Substitutions in a minibinder against a helix-turn-helix regulator

The target was a helix-turn-helix transcriptional regulator from Eubacteriales, possibly a single domain of the protein.

Target sequence: PPVSVSGFLDICHRIYELADSDDYIRDMKINSELNYLLTLLMNESWHPGEEHRDADLKKQNVLPVKQYLDEHYQEKISLDFLAEHFFISKYYLTRVFREQFGVSISSYLMNRRVTKAKYMLRFSDEKIKTIGYKCGLGEPHYFSRVFRQMEGMSPLEYREKWEK

Starting binder sequence: MSKEEKKEEKDREFFKELLKKFPDRFEYLREKSQKVNNYDITEEGYAEYYKEALKLIKDIFEFYEKFQ

The predicted pose of the binder on its target:
């Protein structure tokens, strides 16, 4: 029989109440409620496997993610934020982004940050510390480690190589 | 149409729009739920599934508020 919206929301409320509880089998109870909730949705209209028809829409959905990374790489960016902002689950976001662009979101973001750092090291007088923070690579120790992993030398060595 | 039939139609419209709004997230939960049921999930994977499920429920409440 069809489920009412109120019945569906009751399940959601119970899961939320369980999440706040001290019940030591809380996680098992939540999983049971989630299975029930998913079963009700499948009975209503959800047909798993229809995602093939939407493949082109998913490709379009992750292009804005790439554009966002290109424009905001300096900021702290989490998968949680991206998933929420673009209405894509973390699972599908990471999979589809890798399928479309050949690298993980994390690797893509790091490459963009290092590329900007290389530009600033060559073409500005900014202090190494400042470049790390401006590129979203954080404090100097971390910046230096990541840069060395990707370029084979420290930021200071890179600047000195291209000095003139 | 009776009051009951109008309510059922509105309920069906809600589920139609809900499933269109979060399709990837429901599919993710379905896949992870199967792994949990088959004892094929790490402790870290289970924690992520749990956290994603709670986030989705929060977003469903917000979606319902706007749907009305």
């Amino acid at each position: 029989p069809p489920v009412s919206v109120s019945g569906f929301l009751d399940i959601c409320h119970r899961i939320y109440e369980l999440a706040d509880s001290d019940d030591y089998i809380r996680d098992m109870k939540i999983n049971s409620e989630l299975n029930y909730l998913l079963t009700l949705l499948m009975n209503e209209s959800w047909h798993p496997g229809e995602e093939h028809r939407d493949a082109d829409l998913k490709k379009q959905n992750v292009l804005p993610v790439k554009q966002y990374l290109d424009e905001h790489y300096q900021e702290k960016i989490s998968l949680d934020f991206l998933a929420e902002h673009f209405f894509i689950s973390k699972y599908y976001l990471t999979r589809v982004f890798r399928e479309q662009f050949g690298v993980s979101i994390s690797s893509y973001l790091m490459n963009r940050r290092v590329t900007k750092a290389k530009y600033m090291l060559r073409f500005s007088d900014e202090k190494i510390k400042t470049i790390g923070y401006k590129c979203g690579l954080g404090e100097p120790h971390y910046f230096s480690r990541v840069f060395r992993q990707m370029e084979g030398m420290s930021p200071l060595e890179y600047r000195e190589k291209w000095e003139k | 149409m009776s009051k009951e039939e109008k309510k059922e139609e509105k309920d069906r419209e809600f589920f139609k729009e809900l499933l269109k709004k979060f399709p990837d997230r429901f599919e993710y939960l379905r896949e992870k739920s199967q792994k949990v049921n088959n004892y094929d999930i790490t402790e870290e994977g289970y924690a992520e599934y749990y956290k994603e499920a709670l986030k989705l429920i929060k977003d469903i409440f917000e979606f319902y508020e706007k749907f009305q």

All structures and outcomes described here were predicted by computation, and none was measured in an experiment.

The first variant was F15Y+A53Q. In the starting design, our initial template, binder F15 in helix 1 lay against target V3, S4, V5, F8 and L41, while A53 in helix 3 touched target L34. The variant came out far behind in the prediction. Y15 hydrogen-bonded to the backbone of target V3 and S4, and Q53 still met L34, but the binder shifted and its Y46 lost a hydrogen bond to target D27. Both substitutions put polar groups against greasy surfaces, so either could have been responsible.

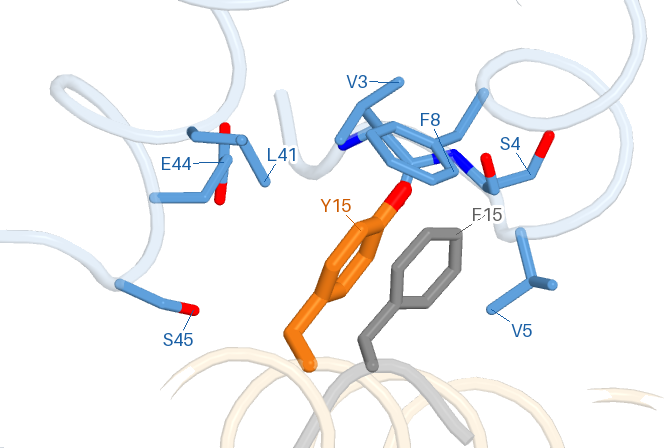
Binder F15Y near target V3, V5, F8 and L41, with the old side chain in gray, the new one in orange and target residues in blue. The close-ups each come from a single predicted structure, whose polar contacts are dashed; the discussion ignores those that don't recur across predictions.

Next came F15W+V36M, replacing the same phenylalanine along with a helix 2 valine that only grazed target N31. The prediction put this pair behind the template. W15 kept most of the old contacts and M36 remained marginal. The binder moved, gaining contacts around target F87, I88 and Y92 but losing the hydrogen bonds from its Y46 and Y49 to target D27 and N31. The indole may have been too bulky, although its effect was not isolated.

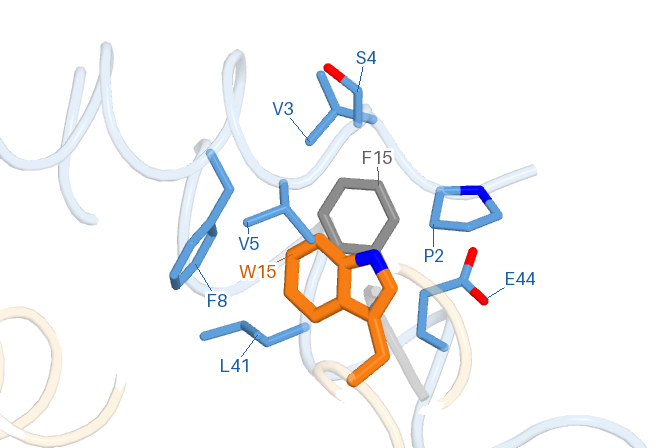
Binder F15W with target V3, S4, V5, F8 and L41.

V36N+F61L combined another change beside target N31 with one in helix 3, where binder F61 rested on target L9, C12, H13 and Y16. This variant also fell behind. In a shifted pose, N36 hydrogen-bonded to N31, while L61 reached only C12 and H13. The new bond evidently did not rescue the pair, but we could not tell which substitution had caused the loss.

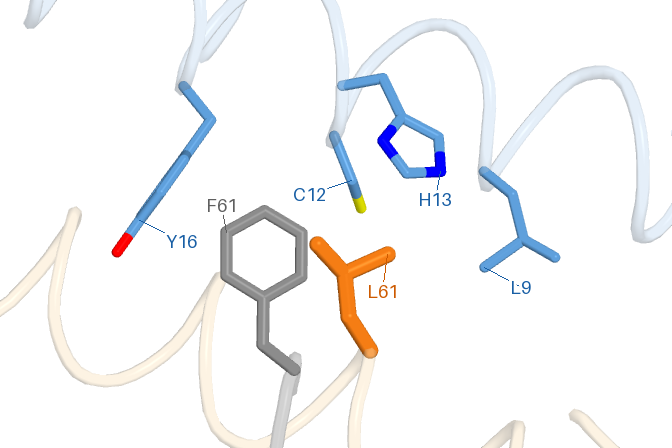
Binder F61L beside target L9, C12, H13 and Y16.

E27K reversed the charge of a binder residue in helix 2 that brushed target W46 and P48. It came out behind in the prediction. The lysine found no lasting partner, and the binder shifted. A positive charge may be unwelcome here, but the slight contacts of the original glutamate offered little explanation.

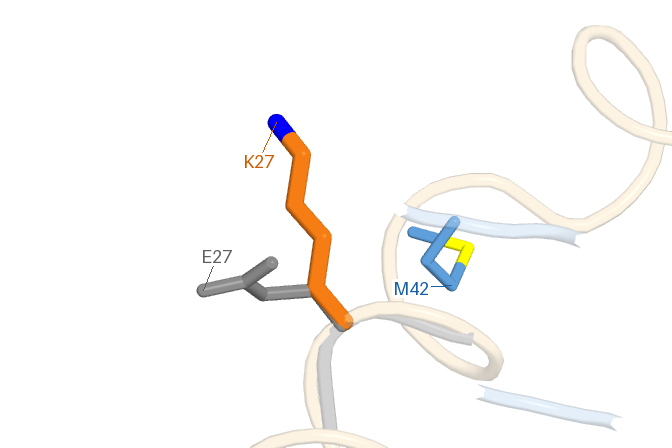
Binder E27K near target M42, with the old binder laid onto the new pose.

In V36I+F61K, the valine at the edge of target N31 became isoleucine, and the ring covering target L9, C12, H13 and Y16 became lysine. The result was about level with the template, which we kept. I36 hardly touched N31, and K61 had no stable contact. Elsewhere, binder R12 gained a hydrogen bond to the backbone of target V3 and a salt bridge with target E44. Those gains may have offset the loss, but F61 was clearly less essential to the prediction than its contacts suggested.

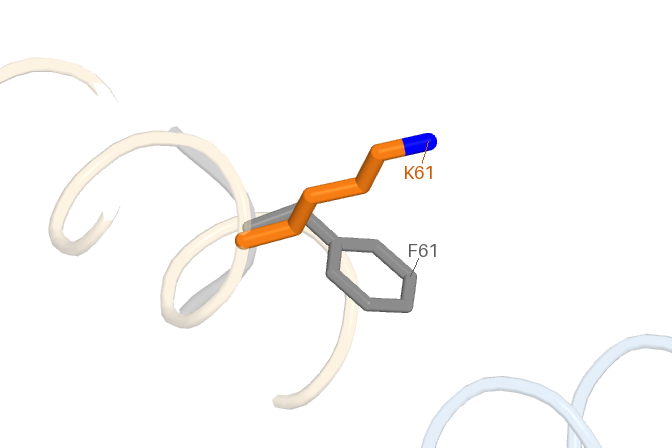
Binder F61K, with the old binder laid onto the new pose and no target residue close enough to be drawn.

K21D+N37Q changed a helix 1 lysine with no consistent target contact and a helix 2 asparagine at the fringe of target N31 and N35. Together they finished behind the template. D21 remained without a partner, Q37 only skimmed N35, and the pose moved. Such small contact changes did not explain the result.

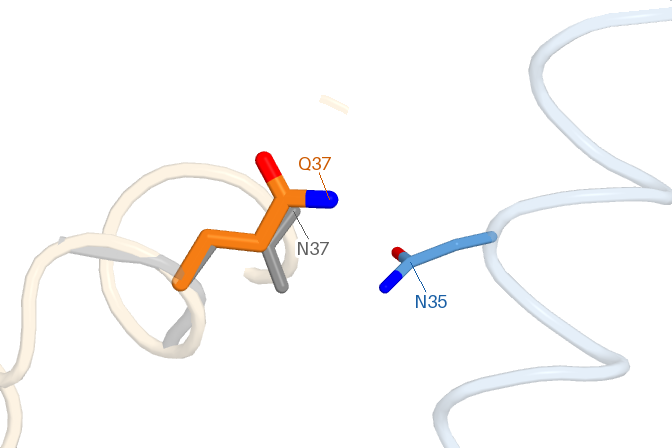
Binder N37Q near target N35, with the old binder laid onto the new pose.

L29Q replaced a helix 2 leucine that leaned on target L38. The prediction showed essentially no change, and the template stayed. Q29 still lay against L38 despite a shift in pose. Presumably the carbon portion of glutamine could serve here, while the site tolerated its polar tip.

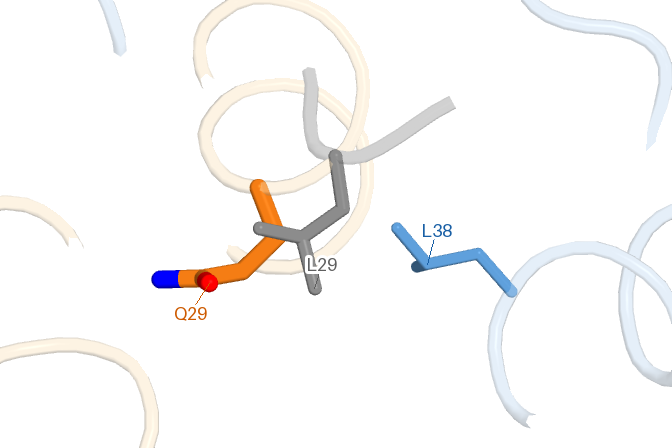
Binder L29Q beside target L38.

We then had L18F+E27D. Binder L18 in helix 1 touched target F8, and E27 lay at the margin of target W46 and P48. This combination came out behind. F18 reached target L41 as well as F8, D27 held no steady contact, and the binder was displaced. The larger ring might have crowded its neighbors, or the shorter acid might have suited helix 2 less well.

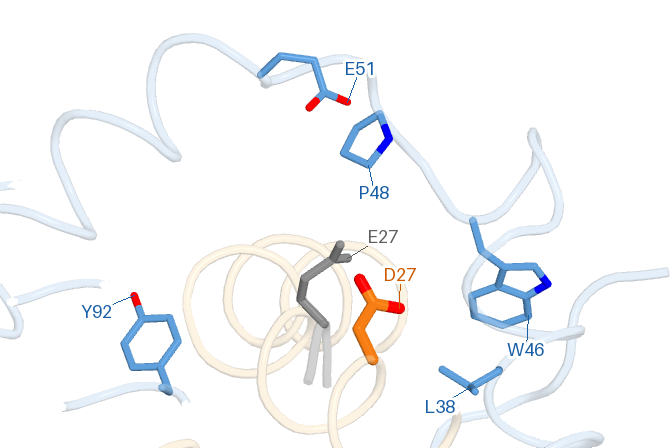
Binder E27D with target L38, W46, P48, E51 and Y92.

D11E+L18M lengthened two helix 1 side chains. Binder D11 touched target V5 and hydrogen-bonded to its backbone, while L18 met target F8. The variant roughly tied with the template and was not carried forward. E11 preserved the bond and added contact with target S4, and M18 stayed on F8. The pose shifted and binder Y49 lost its bond to target N31, but retaining an acid and a flexible hydrophobic chain apparently sufficed.

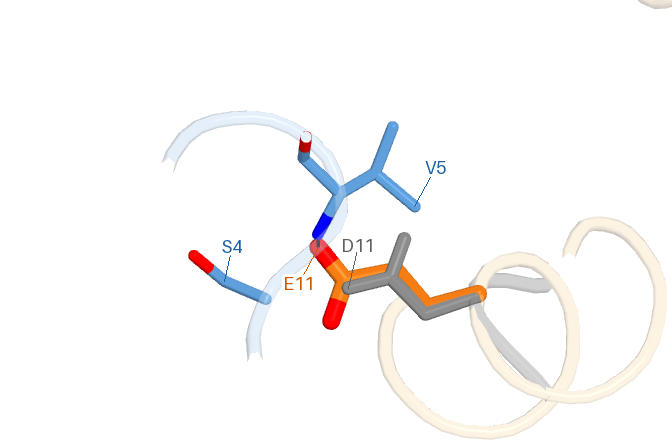
Binder D11E beside target S4 and V5, with the old binder laid onto the new pose.

F14E+F61M exchanged two binder rings: F14 in helix 1, which sat on target V5 and F8, and F61, which covered target L9, C12, H13 and Y16. The prediction left it far behind, with no reliable placement of the binder and thus no new contacts to interpret. Since a lysine at 61 had been tolerated in another pair, suspicion fell on the charge introduced beside V5 and F8.

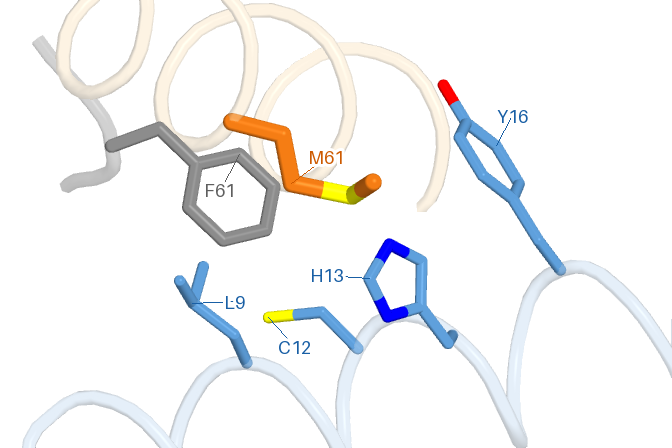
Binder F61M with target L9, C12, H13 and Y16.

F14V changed only the ring over target V5 and F8, keeping the position hydrophobic. It too came out far behind, and again the binder could not be placed with confidence. So losing F14 was damaging even without an added charge. Valine was probably too short to cover this patch, and its branched shape is also less favorable in a helix.

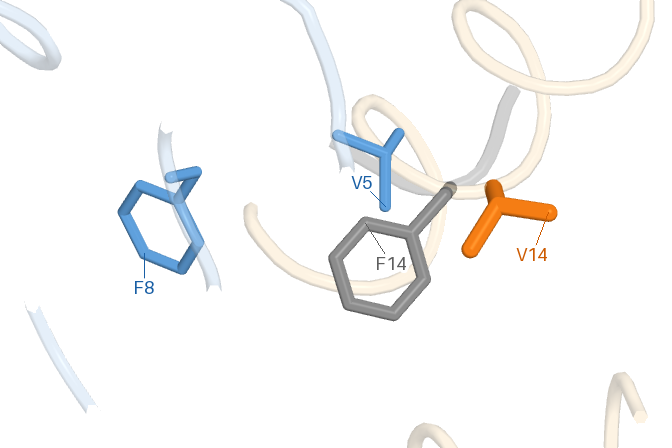
Binder F14V beside target V5 and F8.

Y50L replaced a helix 3 tyrosine that rested against target I30. This variant came out ahead in the prediction and became the template. L50 touched target D27 as well as I30, and binder R12 engaged the backbone of target V3 and the charge of E44. Those R12 contacts had appeared before without a net gain, so a better fit of the compact aliphatic side chain was a plausible part of the reason.

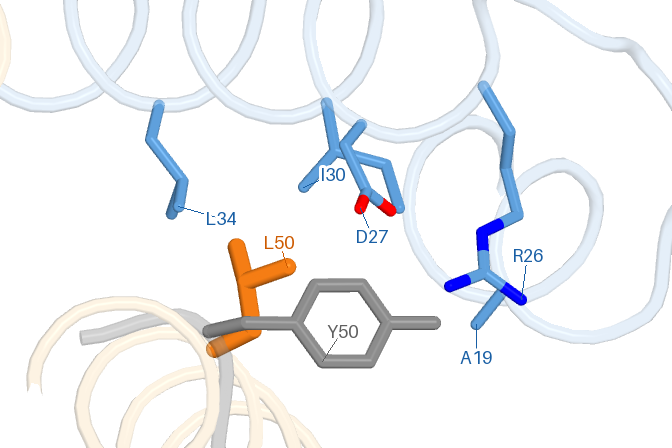
Binder Y50L among target A19, R26, D27, I30 and L34.

On that template, Y28W+R30W put two tryptophans into helix 2. Binder Y28 had contacted target S89, Y91 and Y92, whereas R30 now barely reached target L38. The pair moved ahead, and both substitutions were carried forward. W28 touched Y91, and W30 spread across target M42, W46, P48 and G49. Binder E27 also settled against P48 and hydrogen-bonded to the backbone of G49, although L29 left target L38 and S33 lost its bond to target N35. A broad ring on the largely nonpolar M42, W46 and P48 patch seemed a likely benefit, but neither tryptophan was tried alone.

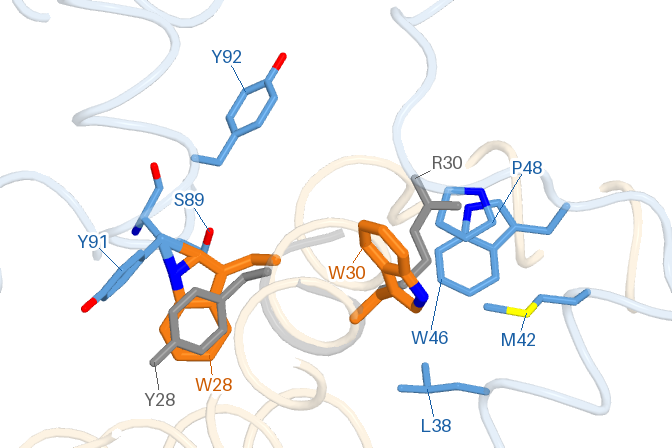
Binder Y28W+R30W with target M42, W46, P48, S89, Y91 and Y92.

Y46V+L50I returned to helix 3. Binder Y46 lay against target D27 and hydrogen-bonded to its backbone, and L50 in this template mainly touched target I30. The prediction placed the variant ahead, making it the new template. V46 gave up the bond and scarcely touched D27, while I50 met both D27 and I30. Binder E8 gained contact with target P2, and V36 with target N31. The compact side chains may together have let the binder seat better; in this setting, the tyrosine's hydrogen bond was dispensable.

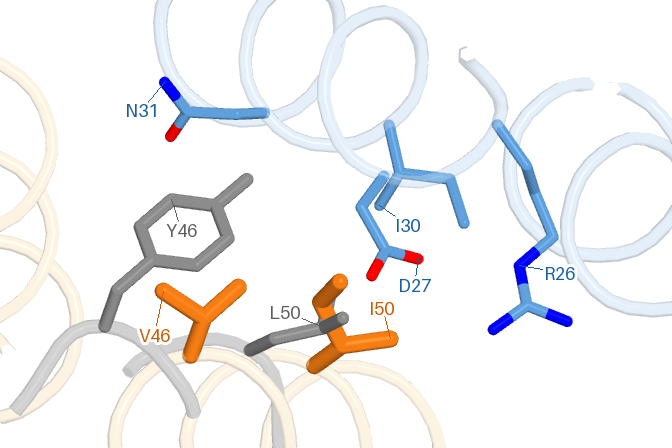
Binder Y46V+L50I near target R26, D27, I30 and N31.

F15N placed a small polar residue where the binder's ring now touched target V3, S4, V5, F8, L41 and E44. It came out behind the template. N15 hydrogen-bonded to the backbone of V3 but lost the ring's packing, and binder R12 let go of V3 and E44 while touching target P2. Taken with the tyrosine and tryptophan variants, this suggested a site best filled by a nonpolar ring of phenylalanine's size.

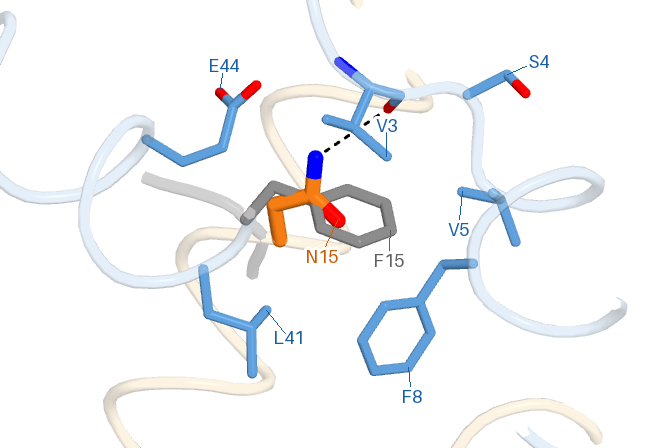
Binder F15N with target V3, S4, V5, F8, L41 and E44.

E27A trimmed a binder glutamate that by now contacted target P48 and S89 and hydrogen-bonded to the backbone of G49. It came out about even, so the template was retained. A27 only brushed target W46 and E51, while binder W30 gained contact with target L38. The glutamate's contacts thus seemed expendable or replaceable, and the earlier setback with lysine, on a different template, may have owed more to what was added than to what was removed.

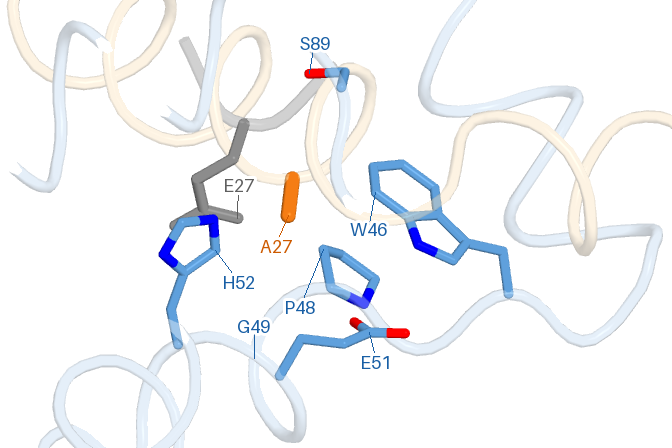
Binder E27A near target W46, P48, G49, E51, H52 and S89.

The best design overall was therefore the starting binder with Y28W+R30W+Y46V+Y50I. It came out far ahead of the start in the prediction, with a confidently modelled interface.

Final binder sequence: MSKEEKKEEKDREFFKELLKKFPDRFEWLWEKSQKVNNYDITEEGVAEYIKEALKLIKDIFEFYEKFQ

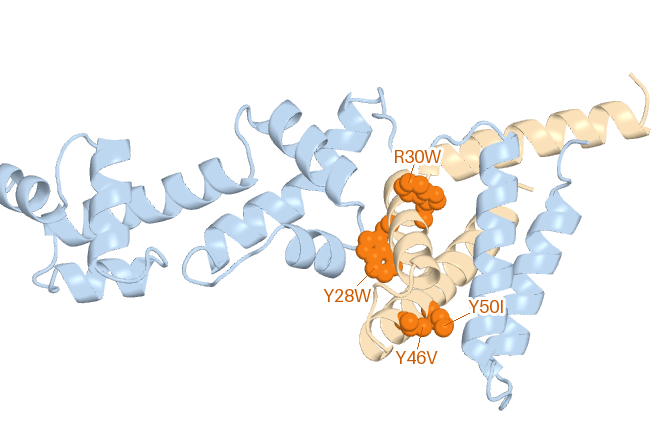
The whole final complex, with the target in pale blue, the binder in pale orange and the side chains that differ from the start as orange spheres.

What did this target want from a binder? Most clearly, the predictions favored phenylalanines at binder positions 14 and 15, covering the hydrophobic surface around target V5, F8 and L41. They favored a compact aliphatic residue at 50 against target D27 and I30, with isoleucine there paired with valine at 46. They also favored the tryptophan pair, with W30 over target M42, W46 and P48, and W28 beside target F87 in the final model. Binder L19 and F26 against target L41 and W46, and L54 and I57 around target Y16, supplied further packing but were never varied. Polar support came from an acid at 11 facing the target V5 backbone and from R12 facing target E44.

The predictions argued against shrinking F14, making position 15 polar or bulkier, and placing lysine at 27, though some of that evidence came from paired substitutions. They left room for glutamine at 29, alanine at 27 and, in one pairing, lysine at 61. New hydrogen bonds did not rescue variants that gave up well-fitted rings, so the modelled preference was for nonpolar side chains matched in size to their patch of the target.